# A nanobody against prefoldin subunit 2

The surface covered here belongs to prefoldin subunit 2 from a fungus (Fungi incertae sedis). It is mostly helical, with leucine and isoleucine side chains among polar and charged ones, and it adjoins strands and a loop. The binder is a nanobody of 112 residues. All structures and binding outcomes below come from computation, not measurement.

Target sequence: MSQNDIVKEFNAYKQELQGLASKAGELEMEIEEHKLVIDTIKPMEPERTCFRLINGVLVERTVKEVLPALEANLEGISKIISVIMEQYKKKETEFIEFQKKNKIRDGQINQS

Starting nanobody: EVQLVESGGGLVQAGGSLRLSCVASGIGYSIDFMAWYRQPPGNERDWVATILGDLKAYADSVKGRFTVSRDNAKNTLYLQMNSLEPEDTATYYCWDNRAGIWGQGTLVTVSS

Structure prediction before any mutation:
């Protein structure tokens, strides 16, 4: 493997790890937003009108319809975050092994 | 309006396989954030699998046996179920996280 190939692969690992972390952070913010909305509407009357925007169409719903949907969304996002964290850990391990095989100290790159 | 229609359920012997389909109509966006749930007879609806983009998450009870996938050209979500067990007997539901809607369900019965 040439020095140029090593630098490319090192940077690819770094970019992938940064991308996974960024995506997890975005989804964590969505979780917090969902929790806030859930907490706001949960004490409301179940038949109270709520409007949702679906595919650019405003759809009339009730609290009792919207609340389970938001909770299912929260669960789905949480499951995906768990997968991202597993992928991050696996890729991080691969990155550490790549650095050892190419005699790169942590966070340092040999340039050509 | 978005509608989800599941199909592919039926009676199968333990150890067998089925592929469920969920066709989405009326969508003005891709089916990139979808899930499968199941409701065993007399029980609550349980999460089975979620897909977001290229990311897939599975319940521990189905890991290695079930695979979720989608075909964006056909607006169709799939669940490939292998090595089926009697405990997999349930009505299987498709969930669209973006639209916040459920399909009507398709019954899967696994006999010993």
């Amino acid at each position: 493997m040439s020095q140029n190939d090593i630098v490319k692969e090192f940077n690819a690992y770094k970019q992938e790890l940064q991308g996974l972390a960024s995506k997890a952070g975005e989804l964590e913010m969505e979780i917090e937003e969902h929790k806030l909305v859930i907490d706001t509407i949960k004490p409301m009357e179940p038949e109270r009108t709520c409007f949702r925007l679906i595919n650019g169409v405003l759809v009339e719903r009730t609290v009792k319809e919207v609340l389970p949907a938001l909770e299912a969304n929260l669960e789905g996002i949480s499951k995906i975050i768990s997968v991202i964290m597993e992928q991050y850990k696996k890729k991080e391990t691969e990155f550490i092994e790549f650095q050892k095989k190419n005699k790169i100290r942590d966070g340092q790159i040999n340039q050509s | 309006e978005v509608q989800l229609v599941e199909s592919g359920g039926g009676l199968v012997q333990a150890g067998g396989s089925l592929r469920l389909s969920c066709v989405a109509s009326g969508i003005g966006y891709s089916i990139d954030f979808m899930a499968w749930y199941r409701q065993p007879p007399g029980n609550e609806r349980d999460w089975v699998a979620t897909i977001l983009g290229d990311l897939k998450a599975y319940a521990d009870s189905v890991k290695g046996r079930f695979t979720v996938s989608r075909d964006n050209a056909k607006n169709t979500l799939y669940l490939q179920m292998n090595s089926l067990e009697p405990e997999d007997t349930a009505t299987y539901y498709c969930w669209d996280n973006r639209a916040g809607i459920w399909g009507q369900g398709t019954l899967v019965t696994v006999s010993s």

Numbering runs sequentially along each chain, without an antibody scheme. The nanobody's three binding loops are CDR1, CDR2 and CDR3. At the start, its Phe33, Thr50, Leu52 and Leu55 lie against target Leu27, Gly76, Ile77, Ile80 and Ile84, while CDR3 meets target Ala69, Ala72 and Asn73.

Every replacement is in the binder. Each mutant is made from the best design so far and compared with it, and its replacements carry forward only if it ranks higher.

## The binding loops and the helical face

Problem: What does Ser30→Lys/Trp95→Asn do to the starting design?

Solution: It ranks higher and becomes the best design so far. In CDR1, neither serine nor lysine at position 30 keeps hold of the target. In CDR3, Trp95 rests on target Ala69 and Ala72, whereas Asn95 has no lasting contact. Elsewhere, binder Ile27 gains a backbone hydrogen bond to target Asn55, and Phe33 reaches target Ile80. These indirect gains may matter, but neither replacement can be credited alone.

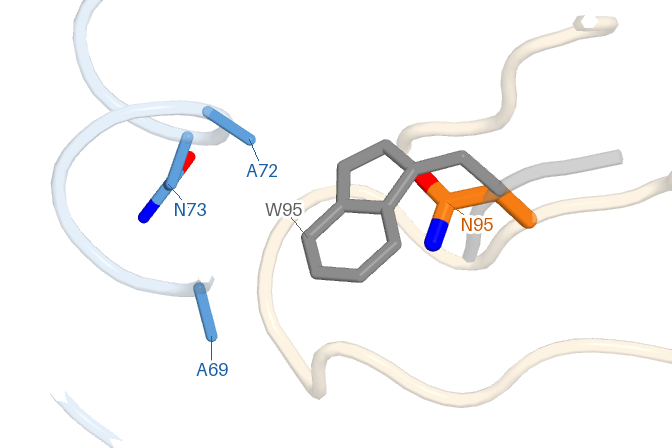
Trp95→Asn near target Ala69, Ala72 and Asn73, with the old side chain gray, the new one orange and target residues blue. In every panel, a dashed line is a polar contact in that particular model; the discussion ignores those that don't recur across predictions.

Problem: How does Arg98→Asn in CDR3 compare?

Solution: It is predicted to be severely damaging. Arg98 forms a salt bridge with target Glu30. The shorter, neutral asparagine keeps the backbone hydrogen bond to target Arg52 and adds a bond to target Asn73, but cannot pair charges. Losing the salt bridge is a likely cause, and binder Ile27 also lets go of target Asn55.

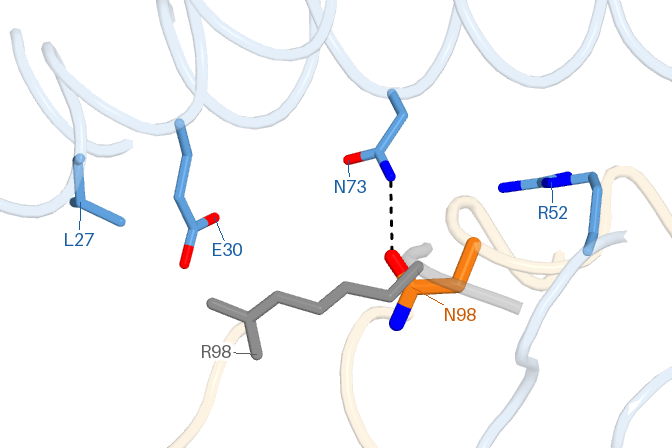
Arg98→Asn with target Leu27, Glu30, Arg52 and Asn73.

Problem: What follows from Leu52→Asn/Asn97→Leu/Gly100→Glu?

Solution: The mutant ranks far lower. In CDR2, position 52 trades nonpolar packing on target Leu27 and Ile80 for a hydrogen bond to target Lys23. In CDR3, Leu97 leans on target Asn73 in place of bonding to its backbone, and Glu100 forms a salt bridge with target Arg52, which glycine only grazes. The whole pose shifts, so blame is hard to assign.

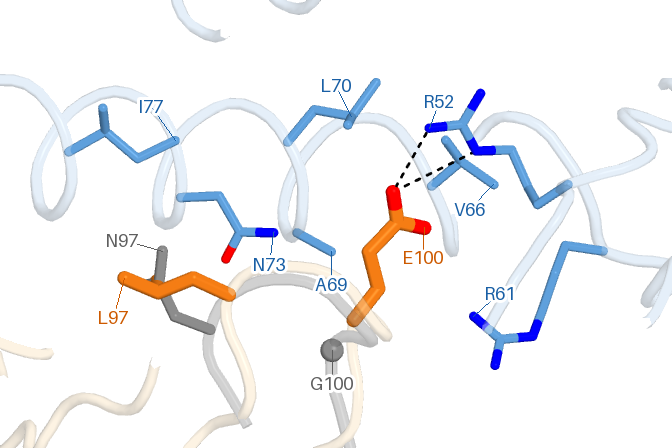
Asn97→Leu and Gly100→Glu with target Arg52, Ala69, Asn73 and Ile77.

Problem: Where does Ile31→Leu/Leu52→Asp/Asn95→Trp rank?

Solution: It is predicted to bind much worse. Position 31 in CDR1 makes no stable contact either way, and Trp95 returns to target Ala69 and Ala72. Asp52 pairs with target Lys23 and still touches Ile80, but leaves target Leu27. A carboxylate may be a poor exchange for leucine beside these greasy side chains. Binder Arg98 also loses its backbone bond to target Arg52.

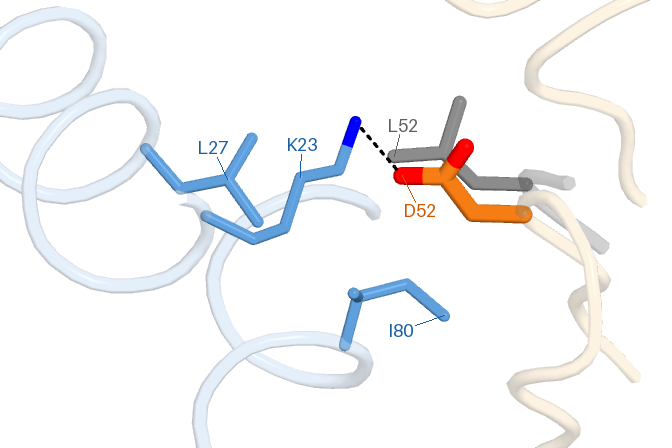
Leu52→Asp with target Lys23, Leu27 and Ile80.

## The strand and loop beside the helices

Problem: What is the effect of Ala99→Tyr in CDR3?

Solution: It is predicted to be advantageous, and Tyr99 joins the best design so far. Ala99 offers a backbone hydrogen bond to target Arg52. Tyrosine instead lies against target Ile54 and Asn55 and hydrogen-bonds to the Asn55 backbone. A large ring with a polar tip probably suits this partly nonpolar, partly polar edge.

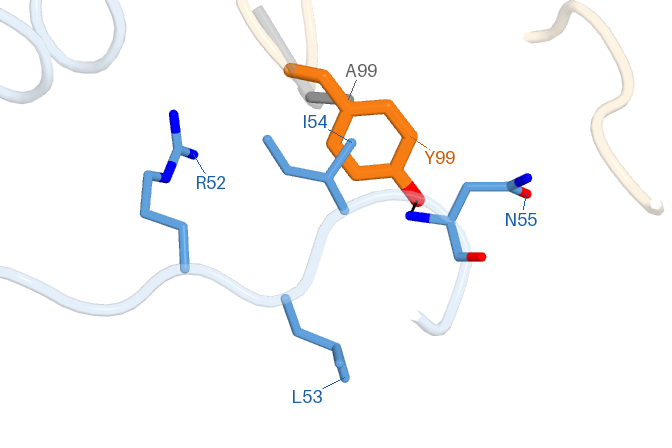
Ala99→Tyr with target Arg52, Leu53, Ile54 and Asn55.

Problem: How does Asn97→Ile/Tyr99→Ala fare?

Solution: This pair ranks much lower. Ile97 packs against target Asn73, Gly76 and Ile77 and keeps its own backbone bond, but loses asparagine's bond to the Asn73 backbone. Ala99 merely brushes target Arg52 and Ile54. Removing the tyrosine plausibly accounts for some of the drop, though isoleucine may contribute.

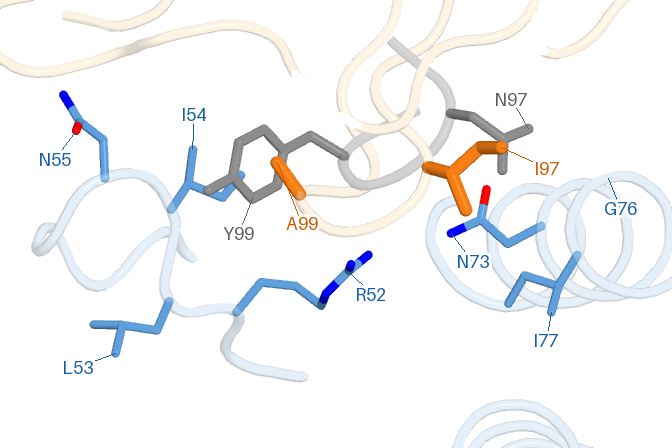
Asn97→Ile and Tyr99→Ala with target Ile54, Asn55, Asn73, Gly76 and Ile77.

Problem: What happens with Ile27→Leu/Thr50→Tyr/Asn97→Tyr?

Solution: The combination is predicted to be highly damaging. Beforehand, binder Ile27 bonds through its backbone to target Asn55, Thr50 in CDR2 touches target Ile80, and Asn97 bonds to target Asn73. The mutant has no reliable modelled placement, so its contacts cannot be read. Two bulky rings may crowd the helical face, but that is conjecture.

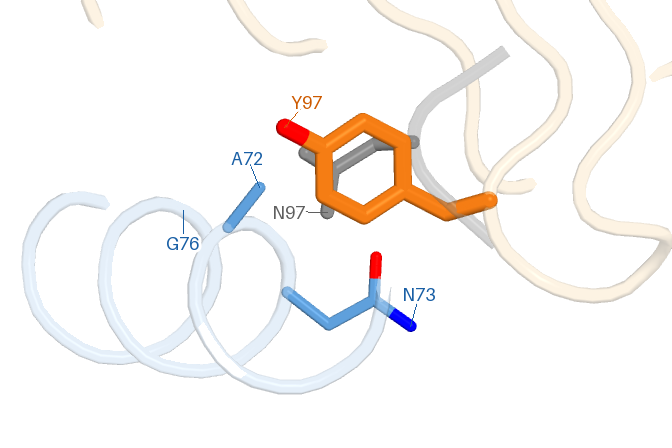
Asn97→Tyr with target Ala72, Asn73 and Gly76.

Problem: What does Gly100→Glu do by itself?

Solution: The mutant ranks lower. Gly100 hardly reaches target Ala69, while glutamate forms a salt bridge with target Arg52 and touches Leu70. However, binder Phe33 leaves target Gly76, and Asn97 loses its bond to the backbone of target Asn73. In this setting, the charge pair may not repay the adjustments around it.

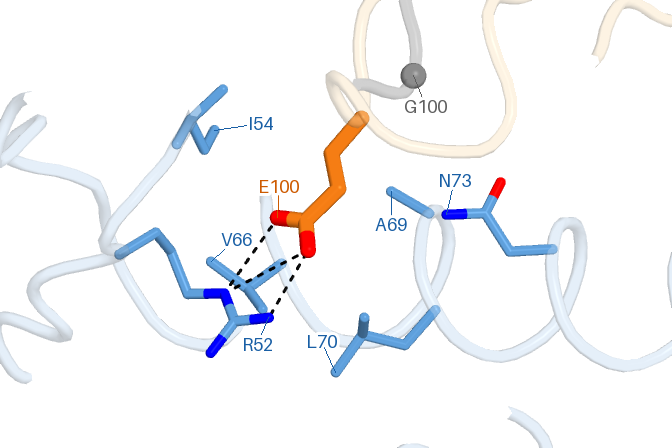
Gly100→Glu with target Arg52, Ile54, Ala69 and Leu70.

Problem: How does Gly28→Tyr/Tyr99→Gln compare?

Solution: Predicted binding is far worse. Tyr28 in CDR1 reaches target Val57, where glycine only skims target Asn55. Gln99 keeps contact with target Ile54 but not Asn55, and binder Ile27 and Tyr29 lose Asn55 too. Releasing this loop is a plausible cost, although either replacement could be responsible.

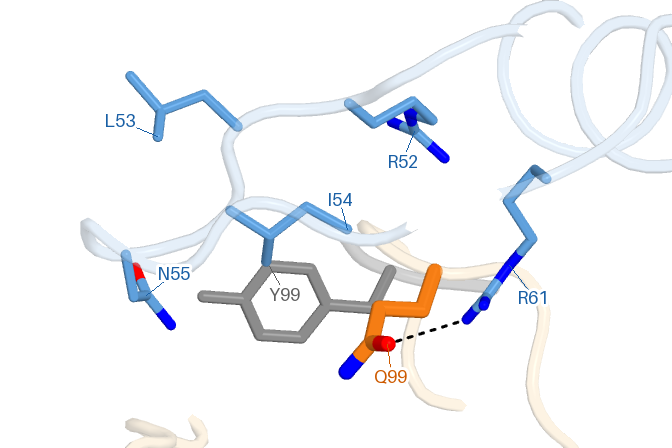
Tyr99→Gln with target Arg52, Ile54, Asn55 and Arg61.

## Along the helix bearing target Asn73 and Lys79

Problem: What comes of Leu52→Asp/Asn97→Leu?

Solution: It falls far below the best design so far. Asp52 gives up target Ile80 for a salt bridge with target Lys23. Leu97 packs on target Asn73 and bonds through its backbone to target His34 and Asn73, but the bond to the Asn73 backbone is gone. Every mutant with a polar residue at binder position 52 has ranked far lower, though always alongside other changes.

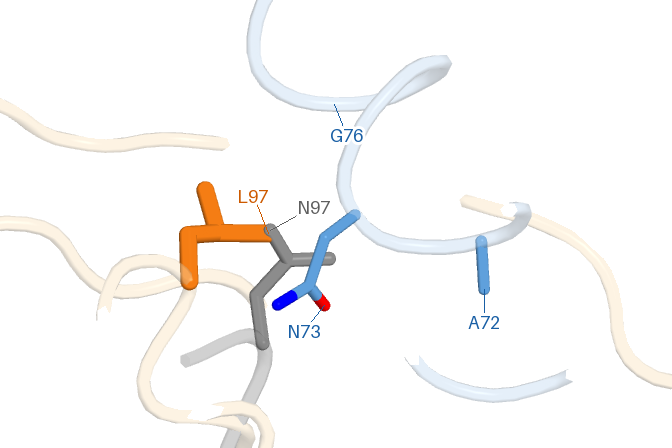
Asn97→Leu with target Ala72, Asn73 and Gly76.

Problem: Where does Ala57→Val/Arg98→His rank?

Solution: It ranks far lower. In the parent, Ala57 of CDR2 sits against target Lys79, and Arg98 bonds through its backbone to target Arg52. No convincing arrangement of the complex emerges for the mutant. Valine adds branched bulk, and histidine lacks arginine's reach and dependable charge, so either could be at fault.

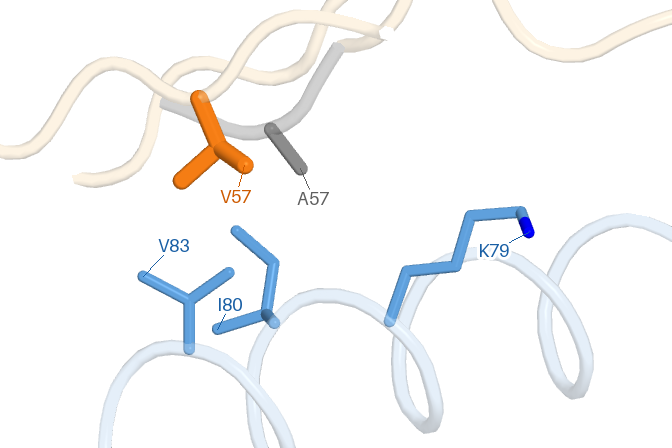
Ala57→Val with target Lys79, Ile80 and Val83.

Problem: What does Asn95→Trp do alone?

Solution: It is predicted to be strongly damaging. Unlike asparagine, the indole ring covers target Ala69 and Ala72. Binder Asn97 gains packing on target Asn73, while Tyr29 parts from target Asn55. These contacts do not readily explain so large a drop.

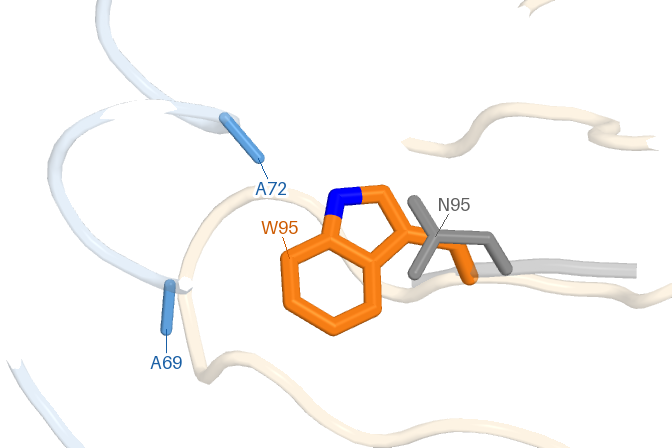
Asn95→Trp with target Ala69 and Ala72.

Problem: What does Asn97→Leu do alone?

Solution: This mutant is predicted to bind much worse. Leucine lies against target Asn73 and Gly76, but the hydrogen bonds from position 97 to Asn73 disappear. Binder Leu52 moves from target Ile80 to Lys23, and Tyr99 loses its packing on target Asn55. With its present neighbors, leucine seems to unsettle contacts well beyond its own.

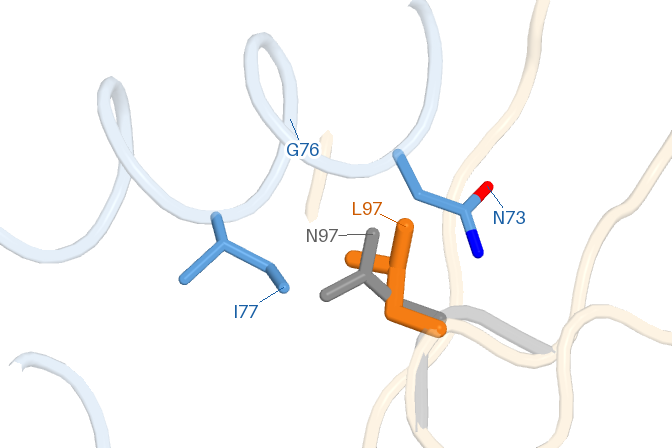
Asn97→Leu with target Asn73, Gly76 and Ile77, the old binder overlaid on the new pose.

Problem: What is the result of Ile27→Leu/Phe33→Trp/Tyr99→Val?

Solution: It ranks much lower. The parent uses Ile27 and Tyr99 to hold target Asn55, and Phe33 in CDR1 to cover target Gly76, Ile77 and Ile80. The mutant's position on the target is uncertain. Tryptophan may be too large here, and valine lacks tyrosine's reach, but the causes cannot be separated.

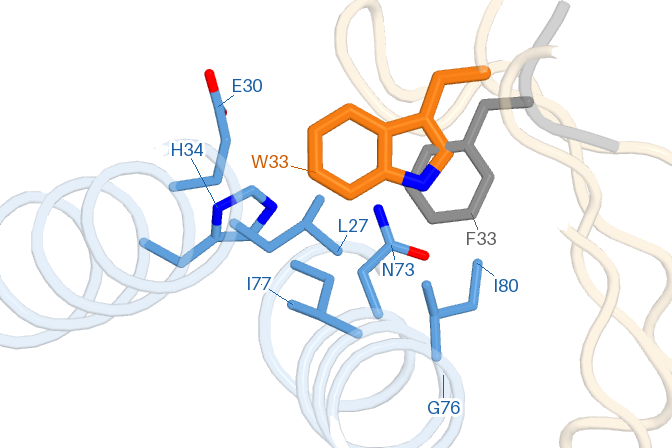
Phe33→Trp with target Leu27, Gly76, Ile77 and Ile80.

## Across the site from target Arg52 to Lys79

Problem: How does Asn95→Trp/Asn97→Leu/Gly100→Glu fare?

Solution: It is predicted to bind better and becomes the best design so far. Trp95, replacing a residue with no lasting contact, covers target Ala69, Ala72 and Asn73 and hydrogen-bonds to Asn73. Leu97 packs against target Asn73 and Gly76 while keeping its backbone bond. Glu100 pairs with target Arg52 and touches Ile54. Framework residues Tyr37 and Trp47 engage target Glu75, although CDR1 releases target Asn55.

Each replacement alone lowers the rank of this same parent, so their effects depend on one another. One reading is that tryptophan takes over side-chain hydrogen bonding to target Asn73, freeing position 97 to be nonpolar, while glutamate secures the loop further along.

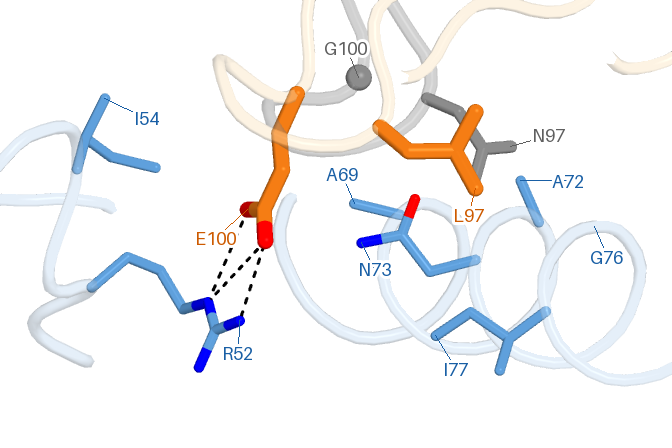
Asn97→Leu and Gly100→Glu with target Arg52, Ile54, Asn73 and Gly76.

Problem: What follows from Leu97→Tyr/Glu100→Gln?

Solution: The pair is predicted to be very damaging. Tyr97 makes the same contacts as leucine. Neutral Gln100 reduces the salt bridge with target Arg52 to a hydrogen bond and moves from target Ile54 to Ala69. Binder Tyr37 loses its bond to target Glu75, and Trp95 leaves target Ala72. Lost charge, added bulk or both may be responsible.

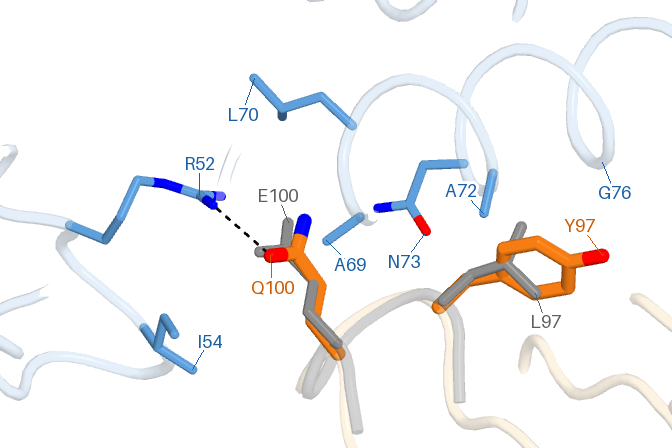
Leu97→Tyr and Glu100→Gln with target Arg52, Ile54, Asn73 and Gly76.

Problem: What is the effect of Ala57→Ser?

Solution: The mutant ranks far lower. Alanine's methyl group rests on target Lys79, whereas with serine no dependable pose is found. A hydroxyl may be poorly accommodated against the lysine's hydrocarbon stem. Together with the valine mutant, this suggests a spot that prefers something both small and nonpolar.

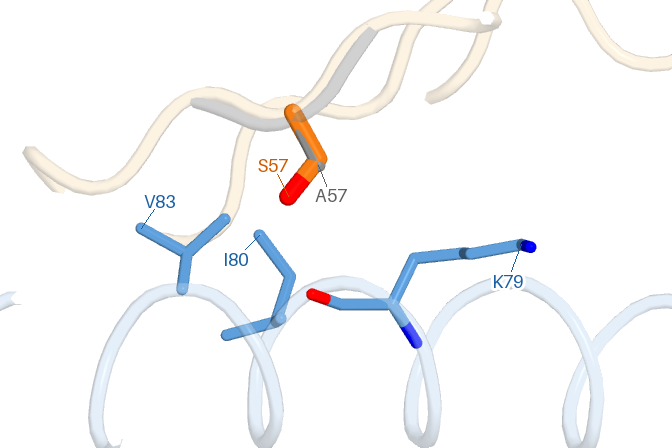
Ala57→Ser with target Lys79, Ile80 and Val83, the mutant overlaid on the earlier design's pose.

## What the predictions favor

The best design overall comes from Asn95→Trp/Asn97→Leu/Gly100→Glu. Relative to the start it carries Ser30→Lys/Asn97→Leu/Ala99→Tyr/Gly100→Glu, with Trp95 restored. It ranks far higher than the start, and its interface is predicted with confidence.

Final nanobody: EVQLVESGGGLVQAGGSLRLSCVASGIGYKIDFMAWYRQPPGNERDWVATILGDLKAYADSVKGRFTVSRDNAKNTLYLQMNSLEPEDTATYYCWDLRYEIWGQGTLVTVSS

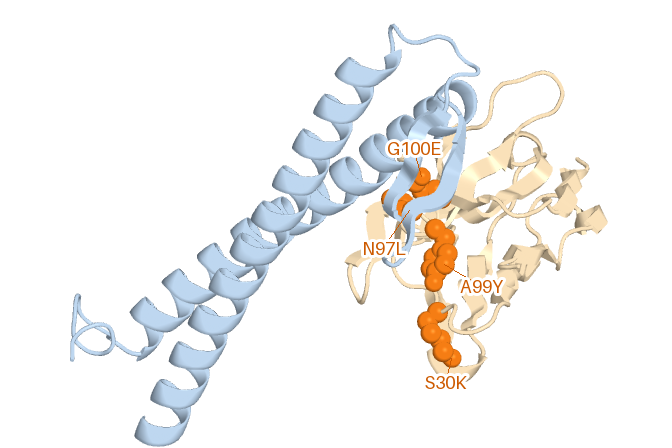
The whole final complex, with the target pale blue, the binder pale orange and side chains that differ from the start as orange spheres.

The predictions favor nonpolar cover for target Leu27, Ile77, Ile80 and Ile84, supplied by binder Phe33, Leu52 and Leu55 with help from Thr50. Small Ala57 and aromatic Trp47 meet target Lys79, and Tyr37 hydrogen-bonds to target Glu75.

In CDR3, they favor a positive Arg98 opposite target Glu30 and a tyrosine at 99 against target Ile54 and Asn55. Trp95 and Leu97 around target Asn73, and a negative Glu100 opposite target Arg52, are favored as a set.

The changes to avoid are introducing members of that set singly, replacing Arg98 or Ala57, and shrinking Tyr99. On evidence from combined replacements only, the predictions also disfavor polar residues at binder position 52 and larger rings at 33, 50 or 97.